Q: The target is small ribosomal subunit protein bS6 from a Zixibacteria bacterium: MEQKEVIGGEKLRIYETIFVLDPSLDEHAIQKEIEKVEQLIINHQGRIIKNEKWGMKKFAYPIKKKLQGYYTLVYFEGAGNIPTELERSYELNESCLRYLTVVSEEKGKQPEGEENKEVVKTNASPSE

The starting binder is a nanobody, and both chains are numbered sequentially: EVQLVESGGGLVQAGGSLRLSCVASGITDRLLAMAWYRQPPGNERDWVATIGTVSTNSADSVKGRFTVSRDNAKNTLYLQMNSLEPEDTATYYCWDFVLNIWGQGTLVTVSS

Predicted starting complex, target first:
């Protein structure tokens, strides 16, 4: 059940994925959204380390007319294709307002540029 | 309310070092993810480095020369820049994911 070895040359890394949910979701709906994220990771041979519910936090500026959102963090280990699959799922999910996935350099030695480019795409820049 | 304030920029000769700081004021929660970006004169803002709760990553162009770190007790993000090159000249901005806010930037100029 655990994926501890490199298969086909792919390297396993530790990731943090943070996603922000619509503040109108009740606790049951929030738990279902967390389970959806975790199941996607597992379906791609990833391993869930833990999740953290950080709760409701105010935005500095409205996002999709919302003044706040529910922040959740999932730590997982997996292959480098998982962040791309998460991004697609988050972008198709109307309840997901924002997201960010970060990869650990200490485990991999090599940077994973795709995950870091997502940070650039998700912000409201002062120059915009 | 909540603000990010960068400092530590300035003029430095190629090969030199600078350490940038970004103080997050008005924060009541633990920080999740923060990043450094830079905007070279006349160009778009580029990603430099990100720090999460347990992980860091940086752009290939600065790998091995720049190190991002954070002191959670002081709510301060750092960027240690070594072996600076003229191409590193830019305004450096701090960004916080949770609040989706930017600092005002600090100018770094690297002379030949």
């Amino acid at each position: 059940m655990e994926q501890k070895e490199v298969i086909g040359g792919e390297k396993l890394r530790i990731y943090e994925t943070i996603f922000v949910l619509d503040p109108s979701l009740d606790e049951h709906a929030i738990q279902k959204e967390i389970e959806k994220v975790e199941q996607l990771i597992i379906n791609h041979q990833g391993r869930i380390i833990k999740n953290e519910k950080w709760g409701m936090k105010k935005f500095a500026y409205p996002i999709k007319k919302k003044l706040q959102g529910y922040y959740t963090l999932v730590y997982f280990e997996g292959a480098g294709n998982i962040p791309t699959e998460l991004e697609r799922s988050y972008e198709l999910n109307e309840s997901c307002l924002r997201y960010l996935t970060v990869v650990s350099e200490e485990k991999g030695k090599q940077p994973e540029g795709e995950e870091n480019k997502e940070v650039v795409k998700t912000n409201a820049s002062p120059s915009e | 309310e909540v603000q990010l304030v960068e400092s530590g920029g300035g003029l430095v000769q190629a090969g030199g070092s600078l350490r940038l700081s970004c103080v997050a004021s008005g924060i009541t929660d633990r920080l999740l993810a923060m990043a450094w970006y830079r905007q070279p004169p006349g160009n778009e803002r580029d990603w430099v480095a990100t720090i999460g709760t347990v992980s860091t990553n940086s752009a290939d162009s600065v790998k091995g020369r720049f190190t991002v770190s954070r002191d959670n007790a002081k709510n301060t993000l750092y960027l240690q820049m070594n072996s600076l090159e003229p191409e590193d000249t830019a305004t450096y901005y701090c960004w916080d994911f949770v609040l989706n806010i930017w600092g005002q930037g600090t100018l770094v100029t690297v002379s030949s």

Where do they meet?

A: The nanobody covers the target's strands. Its CDR1 lies by Trp54 and Lys57, CDR2 by Glu16 and Val102, and CDR3 by Ile18, Tyr71 and Arg98 to Leu100. All structures here are predicted, and the outcomes are computed from them rather than measured. Each step modifies the best design so far, and only improvements carry forward.

Q: Are T53S and N57F in CDR2, with F97Y in CDR3, an upgrade?

A: No, a large predicted downgrade. The binder's Thr53 hydrogen-bonds to the target's Glu16 and Tyr75, while its Phe97 nestles among Ile18, Val20 and Leu100. A hydroxyl may be unwelcome in that greasy patch, but the variant has no reliable pose, so the cause stays open.

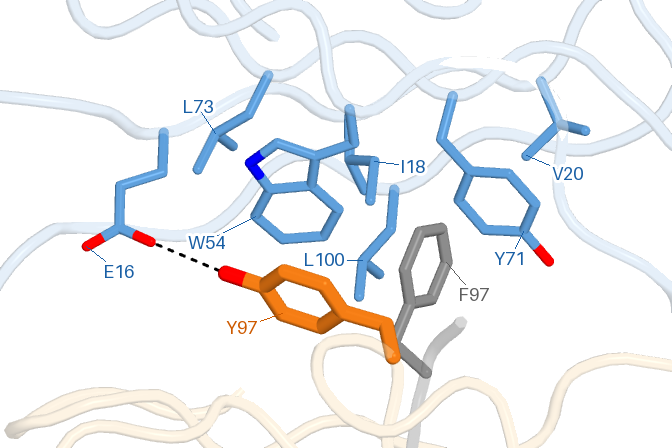
F97Y near the target's Ile18, Val20 and Leu100, with the old side chain gray, the new orange and target residues blue. Only one of the repeated predictions is pictured each time, with dashes for its possible hydrogen bonds; the text counts only contacts that most of the models share.

Q: Would L31S in CDR1 and S55R in CDR2 make a stronger or weaker binder?

A: Weaker, as predicted. Binder position 31 only grazes the target either way. Arg55 forms a salt bridge to the target's Glu106 but gives up serine's hydrogen bond to Glu16, and the pose moves. That may be a poor trade.

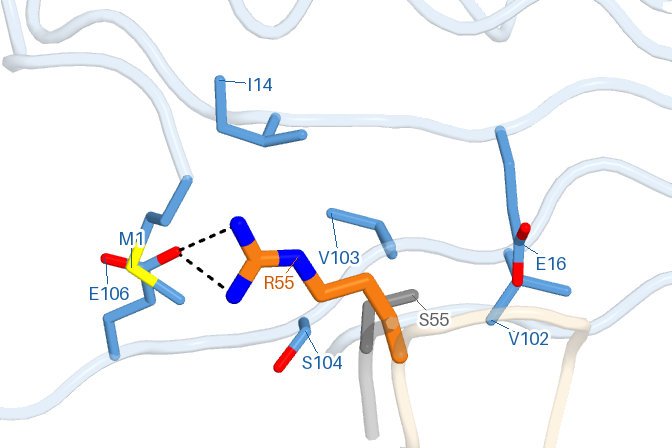
S55R beside the target's Glu16, Ser104 and Glu106.

Q: With T53V, and L99A in CDR3, would binding stay the same?

A: No, predicted binding increases, and both are kept. Swapping threonine's hydroxyl for a methyl costs side-chain hydrogen bonds, but the binder's Val53 keeps its backbone bond to the target's Glu16 and packs against Trp54 and Leu73 in an adjusted pose. Position 99 remains peripheral. Hydrophobic packing plausibly helps, though neither mutation is tested alone.

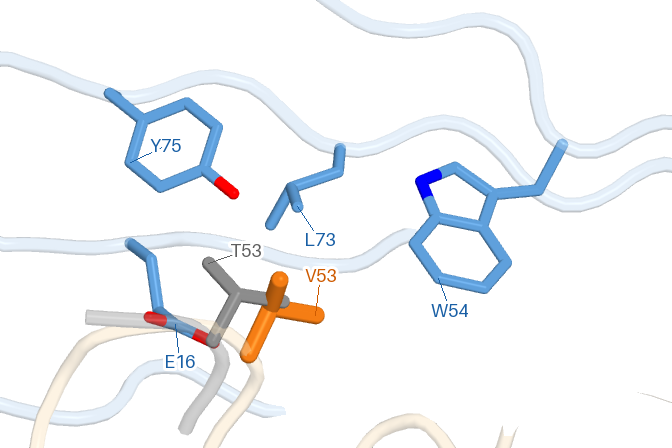
T53V among the target's Glu16, Trp54, Leu73 and Tyr75.

Q: Is S58Y in CDR2 an upgrade?

A: No, a predicted downgrade. The binder's Ser58 hydrogen-bonds to the target's Glu105 through both backbone and side chain. Tyrosine loses both bonds and neighboring CDR2 packing loosens, probably explaining the drop.

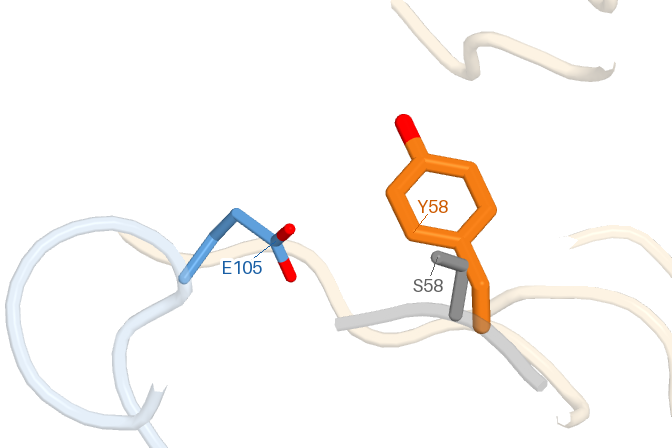
S58Y next to the target's Glu105.

Q: Would G52A and N57Q in CDR2 strengthen or weaken binding?

A: Neither; the prediction is comparable, so they are set aside. The binder's Ala52 adds a methyl against the target's Val102, while its Gln57 keeps contact with Val103 but loses Glu105. Gain and loss may cancel.

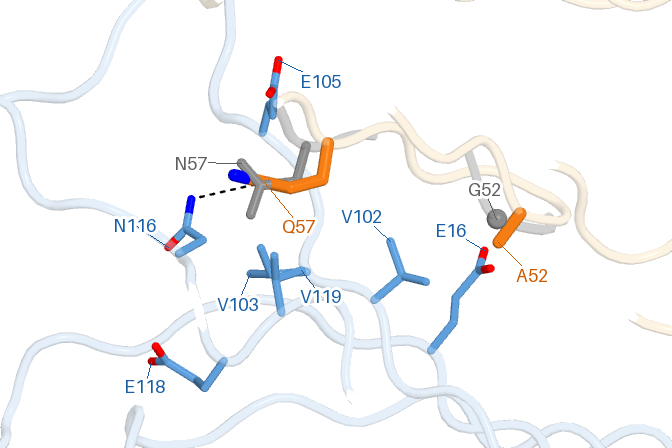
G52A and N57Q near the target's Val102, Val103 and Glu105.

Q: With G52A, V54I and N57Q, would binding stay the same?

A: No, it is predicted to increase, and all three carry forward. Valine at binder position 54 packs on the target's Tyr75; the longer isoleucine also reaches Glu16 and Pro111. The pose shifts, with Ala52 on the target's Val102 and Gln57 hydrogen-bonding to its Val103 backbone. Only V54I distinguishes this from the previous step, so it makes the difference in this combination.

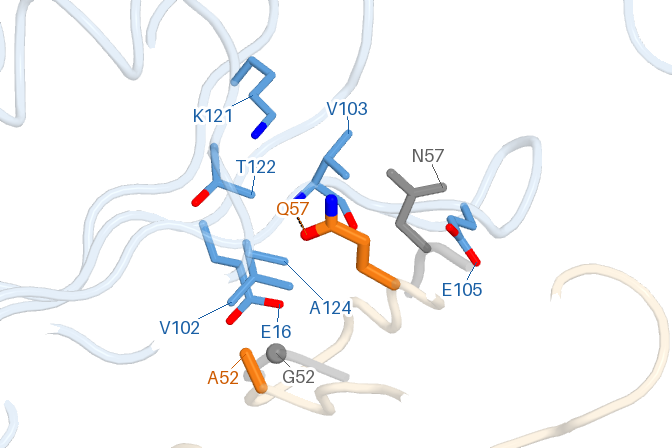
G52A and N57Q by the target's Val102, Val103 and Glu105.

Q: Are T50L and S55Y in CDR2 an upgrade?

A: No, a large predicted downgrade. The binder's Leu50 adds packing on the target's Leu100, but Tyr55 loses both of serine's hydrogen bonds to Glu16. The binder shifts, and its Thr56 and Gln57 lose their hold on Glu105. The extra bulk may displace CDR2.

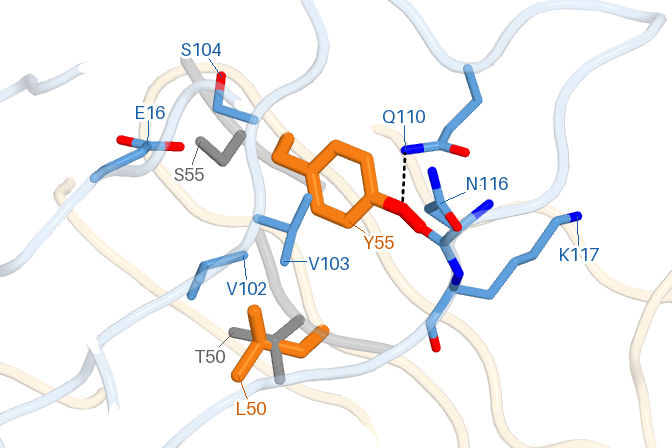
T50L and S55Y near the target's Glu16, Val102 and Ser104.

Q: Would S55G give a stronger or weaker binder?

A: Weaker, by prediction. Glycine keeps the backbone bond to the target's Glu16 but loses the hydroxyl's bond and the packing on Ser104. Serine apparently offers more than small size.

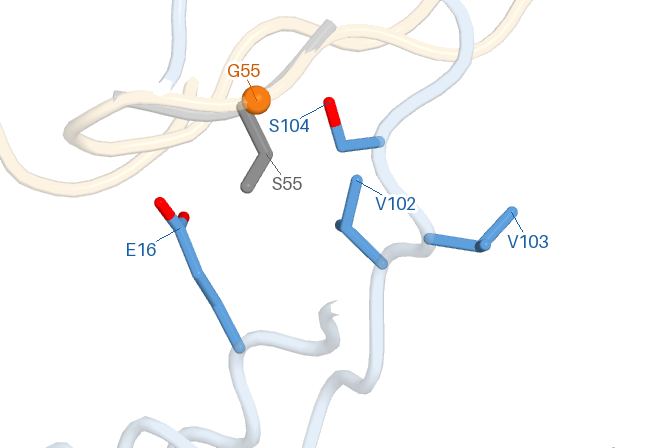
S55G beside the target's Glu16 and Ser104.

Q: With T50F and I54K, would binding stay the same?

A: No, predicted binding falls sharply. The binder's Phe50 touches the target's Leu100 instead of Val102. Its Lys54 loses isoleucine's packing and brings a positive charge near the target's Lys50. The pose moves, breaking the salt bridge from binder Asp29 to target Lys57. Either mutation could be responsible.

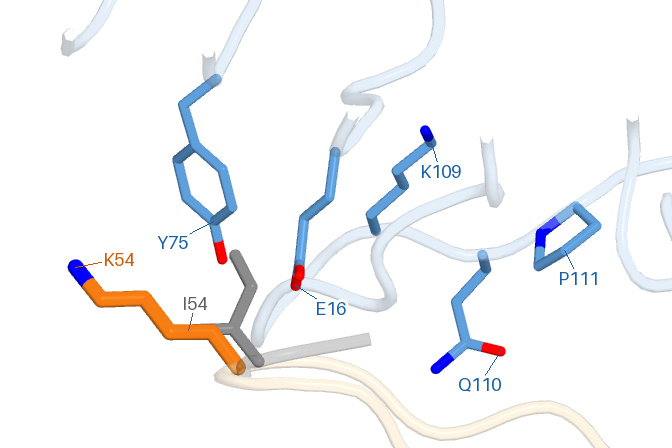
I54K near the target's Glu16, Tyr75 and Pro111.

Q: Is S58Y an upgrade on the current design?

A: No, a predicted sideways move, and it is not kept. The binder's Ser58 now has only a backbone bond to the target's Glu105, so there may be less to lose. Tyrosine drops that bond, while the binder's Ala99 gains one to the target's Ala60.

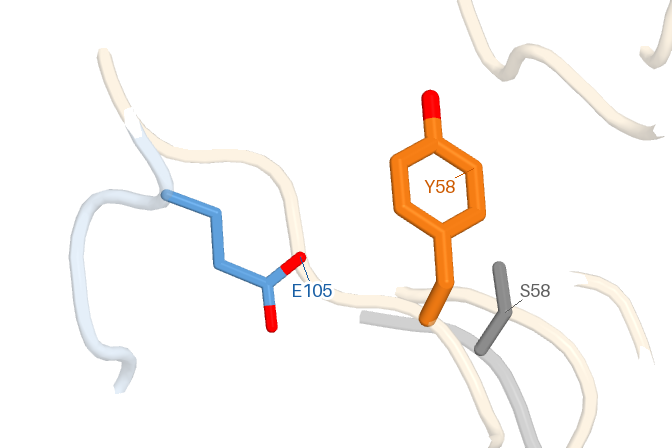
S58Y alongside the target's Glu105.

Q: Would L32R in CDR1, with V53G and S58T, strengthen or weaken binding?

A: Weaken it greatly, in the prediction. The binder's Leu32 and Val53 both pack on the target's Trp54 and nearby hydrophobic residues. Arg32 instead pairs with Glu16, Gly53 has no side chain to pack, and Thr58 makes no lasting contact. The binder repositions and its Ile54 loses Glu16 and Tyr75. New salt bridges seemingly cannot replace that packing.

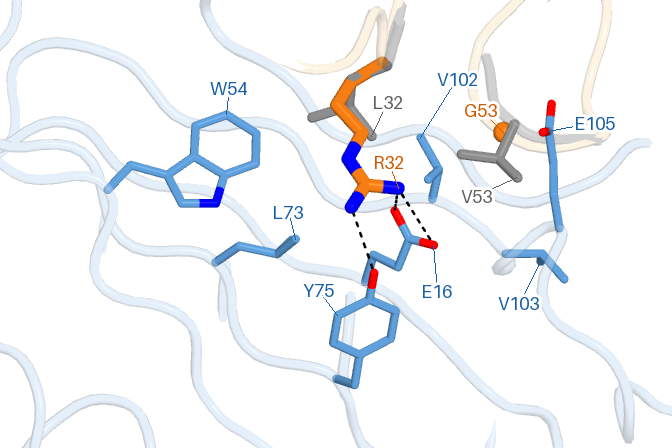
L32R and V53G near the target's Glu16, Trp54 and Leu73, with the old binder overlaid on the new pose.

Q: With V53N, S55A and S58Y, would binding stay the same?

A: No, predicted binding decreases. The binder's Asn53 retains valine's contacts and adds a hydrogen bond to the target's Tyr75, but Ala55 loses the hydroxyl bond to Glu16, and Tyr58 lets go of Glu105. The missing hydroxyl is a plausible cause, given S55G, though it is not isolated here.

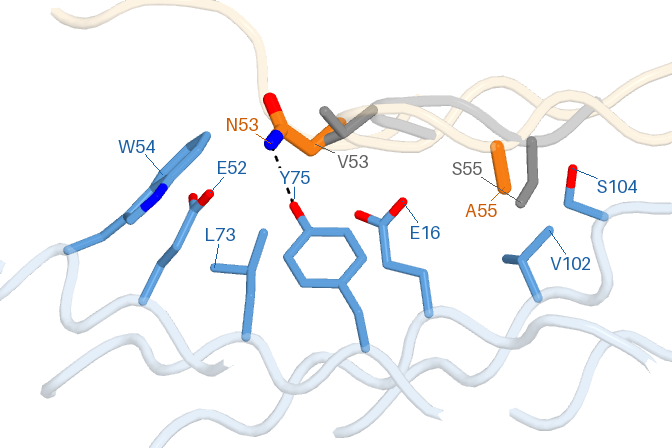
V53N and S55A among the target's Glu16, Trp54 and Tyr75.

Q: Are T56K, Q57Y and S58K in CDR2 an upgrade?

A: No, a large predicted downgrade. The original residues hold the target's Val103 and Glu105 through hydrogen bonds involving backbone atoms. Lysines might seem suited to a glutamate, but no dependable pose emerges, so contacts cannot explain the result.

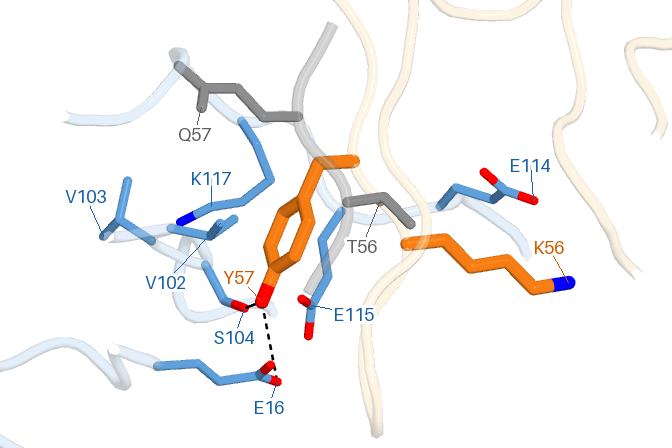
T56K and Q57Y near the target's Val103 and Ser104.

Q: Would T50F, F97W and A99D make a stronger or weaker binder?

A: Much weaker, as modelled. The binder's Phe50 adds contact with the target's Leu100, and Asp99 bonds to the Ala60 backbone. However, Trp97 loses phenylalanine's packing on the target's Val20 and Tyr71 and its backbone bond to Arg98, and the pose shifts. The larger ring may fit poorly, though T50F also appears in an earlier large drop.

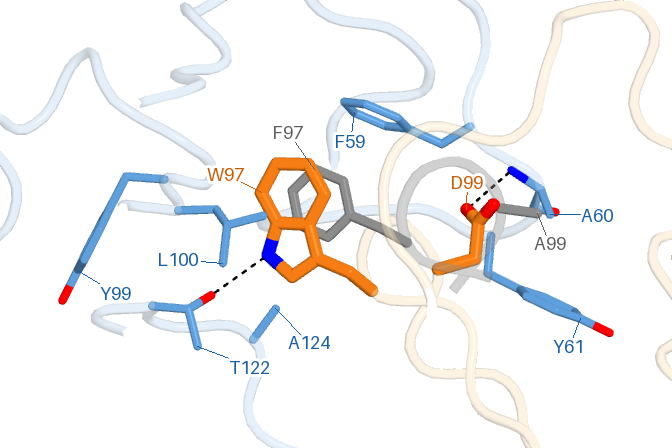
F97W and A99D near the target's Ala60, Tyr99 and Leu100.

Q: If R30G in CDR1 were the only difference, would binding stay the same?

A: No, predicted binding increases, and it is kept. The binder's Arg30 rests on the target's Trp54, whereas glycine makes no persistent contact. Yet as the pose adjusts, CDR3 gains: Ala99 and Ile101 engage the target's Ala60, and Asn100 hydrogen-bonds to its Arg98. Removing the long side chain may let the binder settle better.

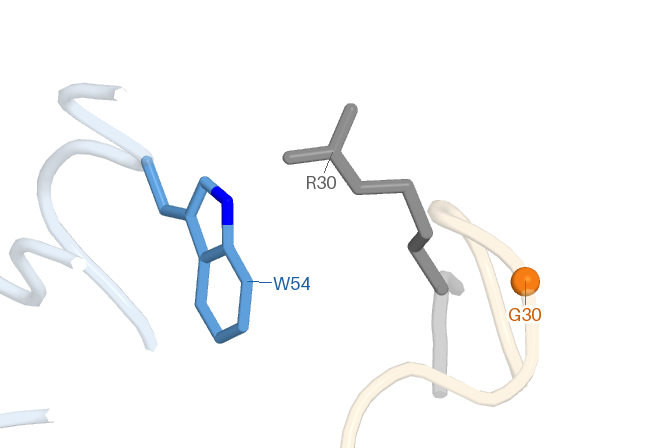
R30G beside the target's Trp54.

Q: Is F97L an upgrade?

A: No, a large predicted downgrade. The binder's Phe97 spans the target's Ile18, Val20, Tyr71 and Arg98 to Leu100, and with leucine no convincing pose is found. Hydrophobicity alone appears insufficient; the flat ring's shape probably matters.

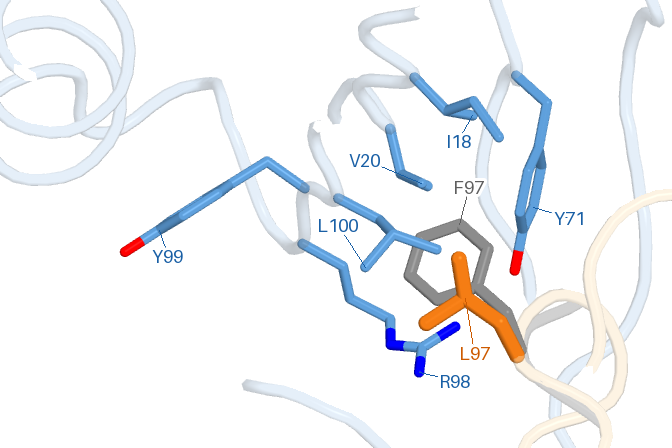
F97L among the target's Ile18, Val20, Tyr71 and Leu100, with the variant overlaid on the earlier pose.

Q: Would T50R, with V98A in CDR3, strengthen or weaken binding?

A: Weaken it, by prediction. The binder's Arg50 gains packing and a hydrogen bond to the target's Thr101 backbone, but the smaller Ala98 keeps only Tyr71, losing the target's Lys57. The pose shifts and the binder's Gln57 loses its bond to Val103. Either mutation may contribute.

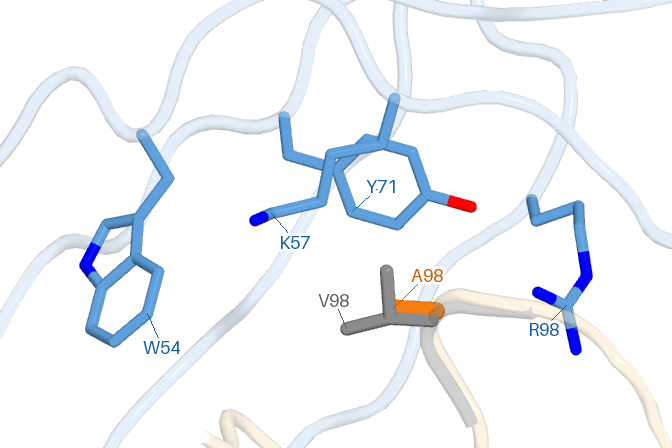
V98A near the target's Lys57 and Tyr71.

Q: If I54D were the only difference, would binding stay the same?

A: No, predicted binding decreases. Aspartate hydrogen-bonds to the target's Tyr75 but gives up isoleucine's packing on Glu16 and Gln110. It also puts a negative charge beside Glu16, which likely repels it.

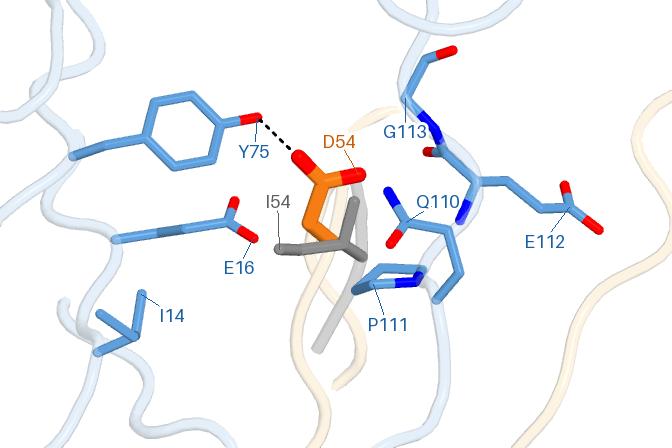
I54D beside the target's Glu16, Tyr75 and Gln110.

Q: Which design comes out best?

A: The one carrying R30G, G52A, T53V, V54I, N57Q and L99A. It has a confidently modelled interface and is predicted to bind far better than the start: EVQLVESGGGLVQAGGSLRLSCVASGITDGLLAMAWYRQPPGNERDWVATIAVISTQSADSVKGRFTVSRDNAKNTLYLQMNSLEPEDTATYYCWDFVANIWGQGTLVTVSS

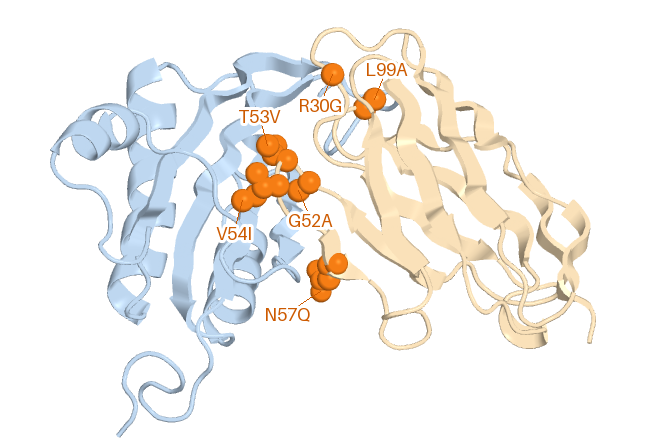
The final complex, target pale blue and binder pale orange, with side chains that differ from the start as orange spheres.

Q: What does this target want from a binder?

A: The predictions favor phenylalanine at binder position 97, on the hydrophobic patch around the target's Ile18, Val20 and Leu100, with Val98 alongside against Tyr71. In CDR2 they favor a backbone that hydrogen-bonds to the target's Glu16 and Glu105, nonpolar side chains at 52 to 54, especially isoleucine at 54, and serine's small hydroxyl at 55 for Glu16. Glutamine at 57 reaches the target's Val103 backbone. In CDR1, glycine is preferred to arginine at 30, while Asp29 pairs with the target's Lys57 and Leu32 covers its Trp54.

They disfavor replacing the binder's Phe97 or Ser55, or putting a charge at 54. Larger residues at 50 and wholesale changes at 32 or across 56 to 58 also look risky, though these appear only alongside other mutations. An extra salt bridge or hydrogen bond is not expected to help if it costs the existing fit.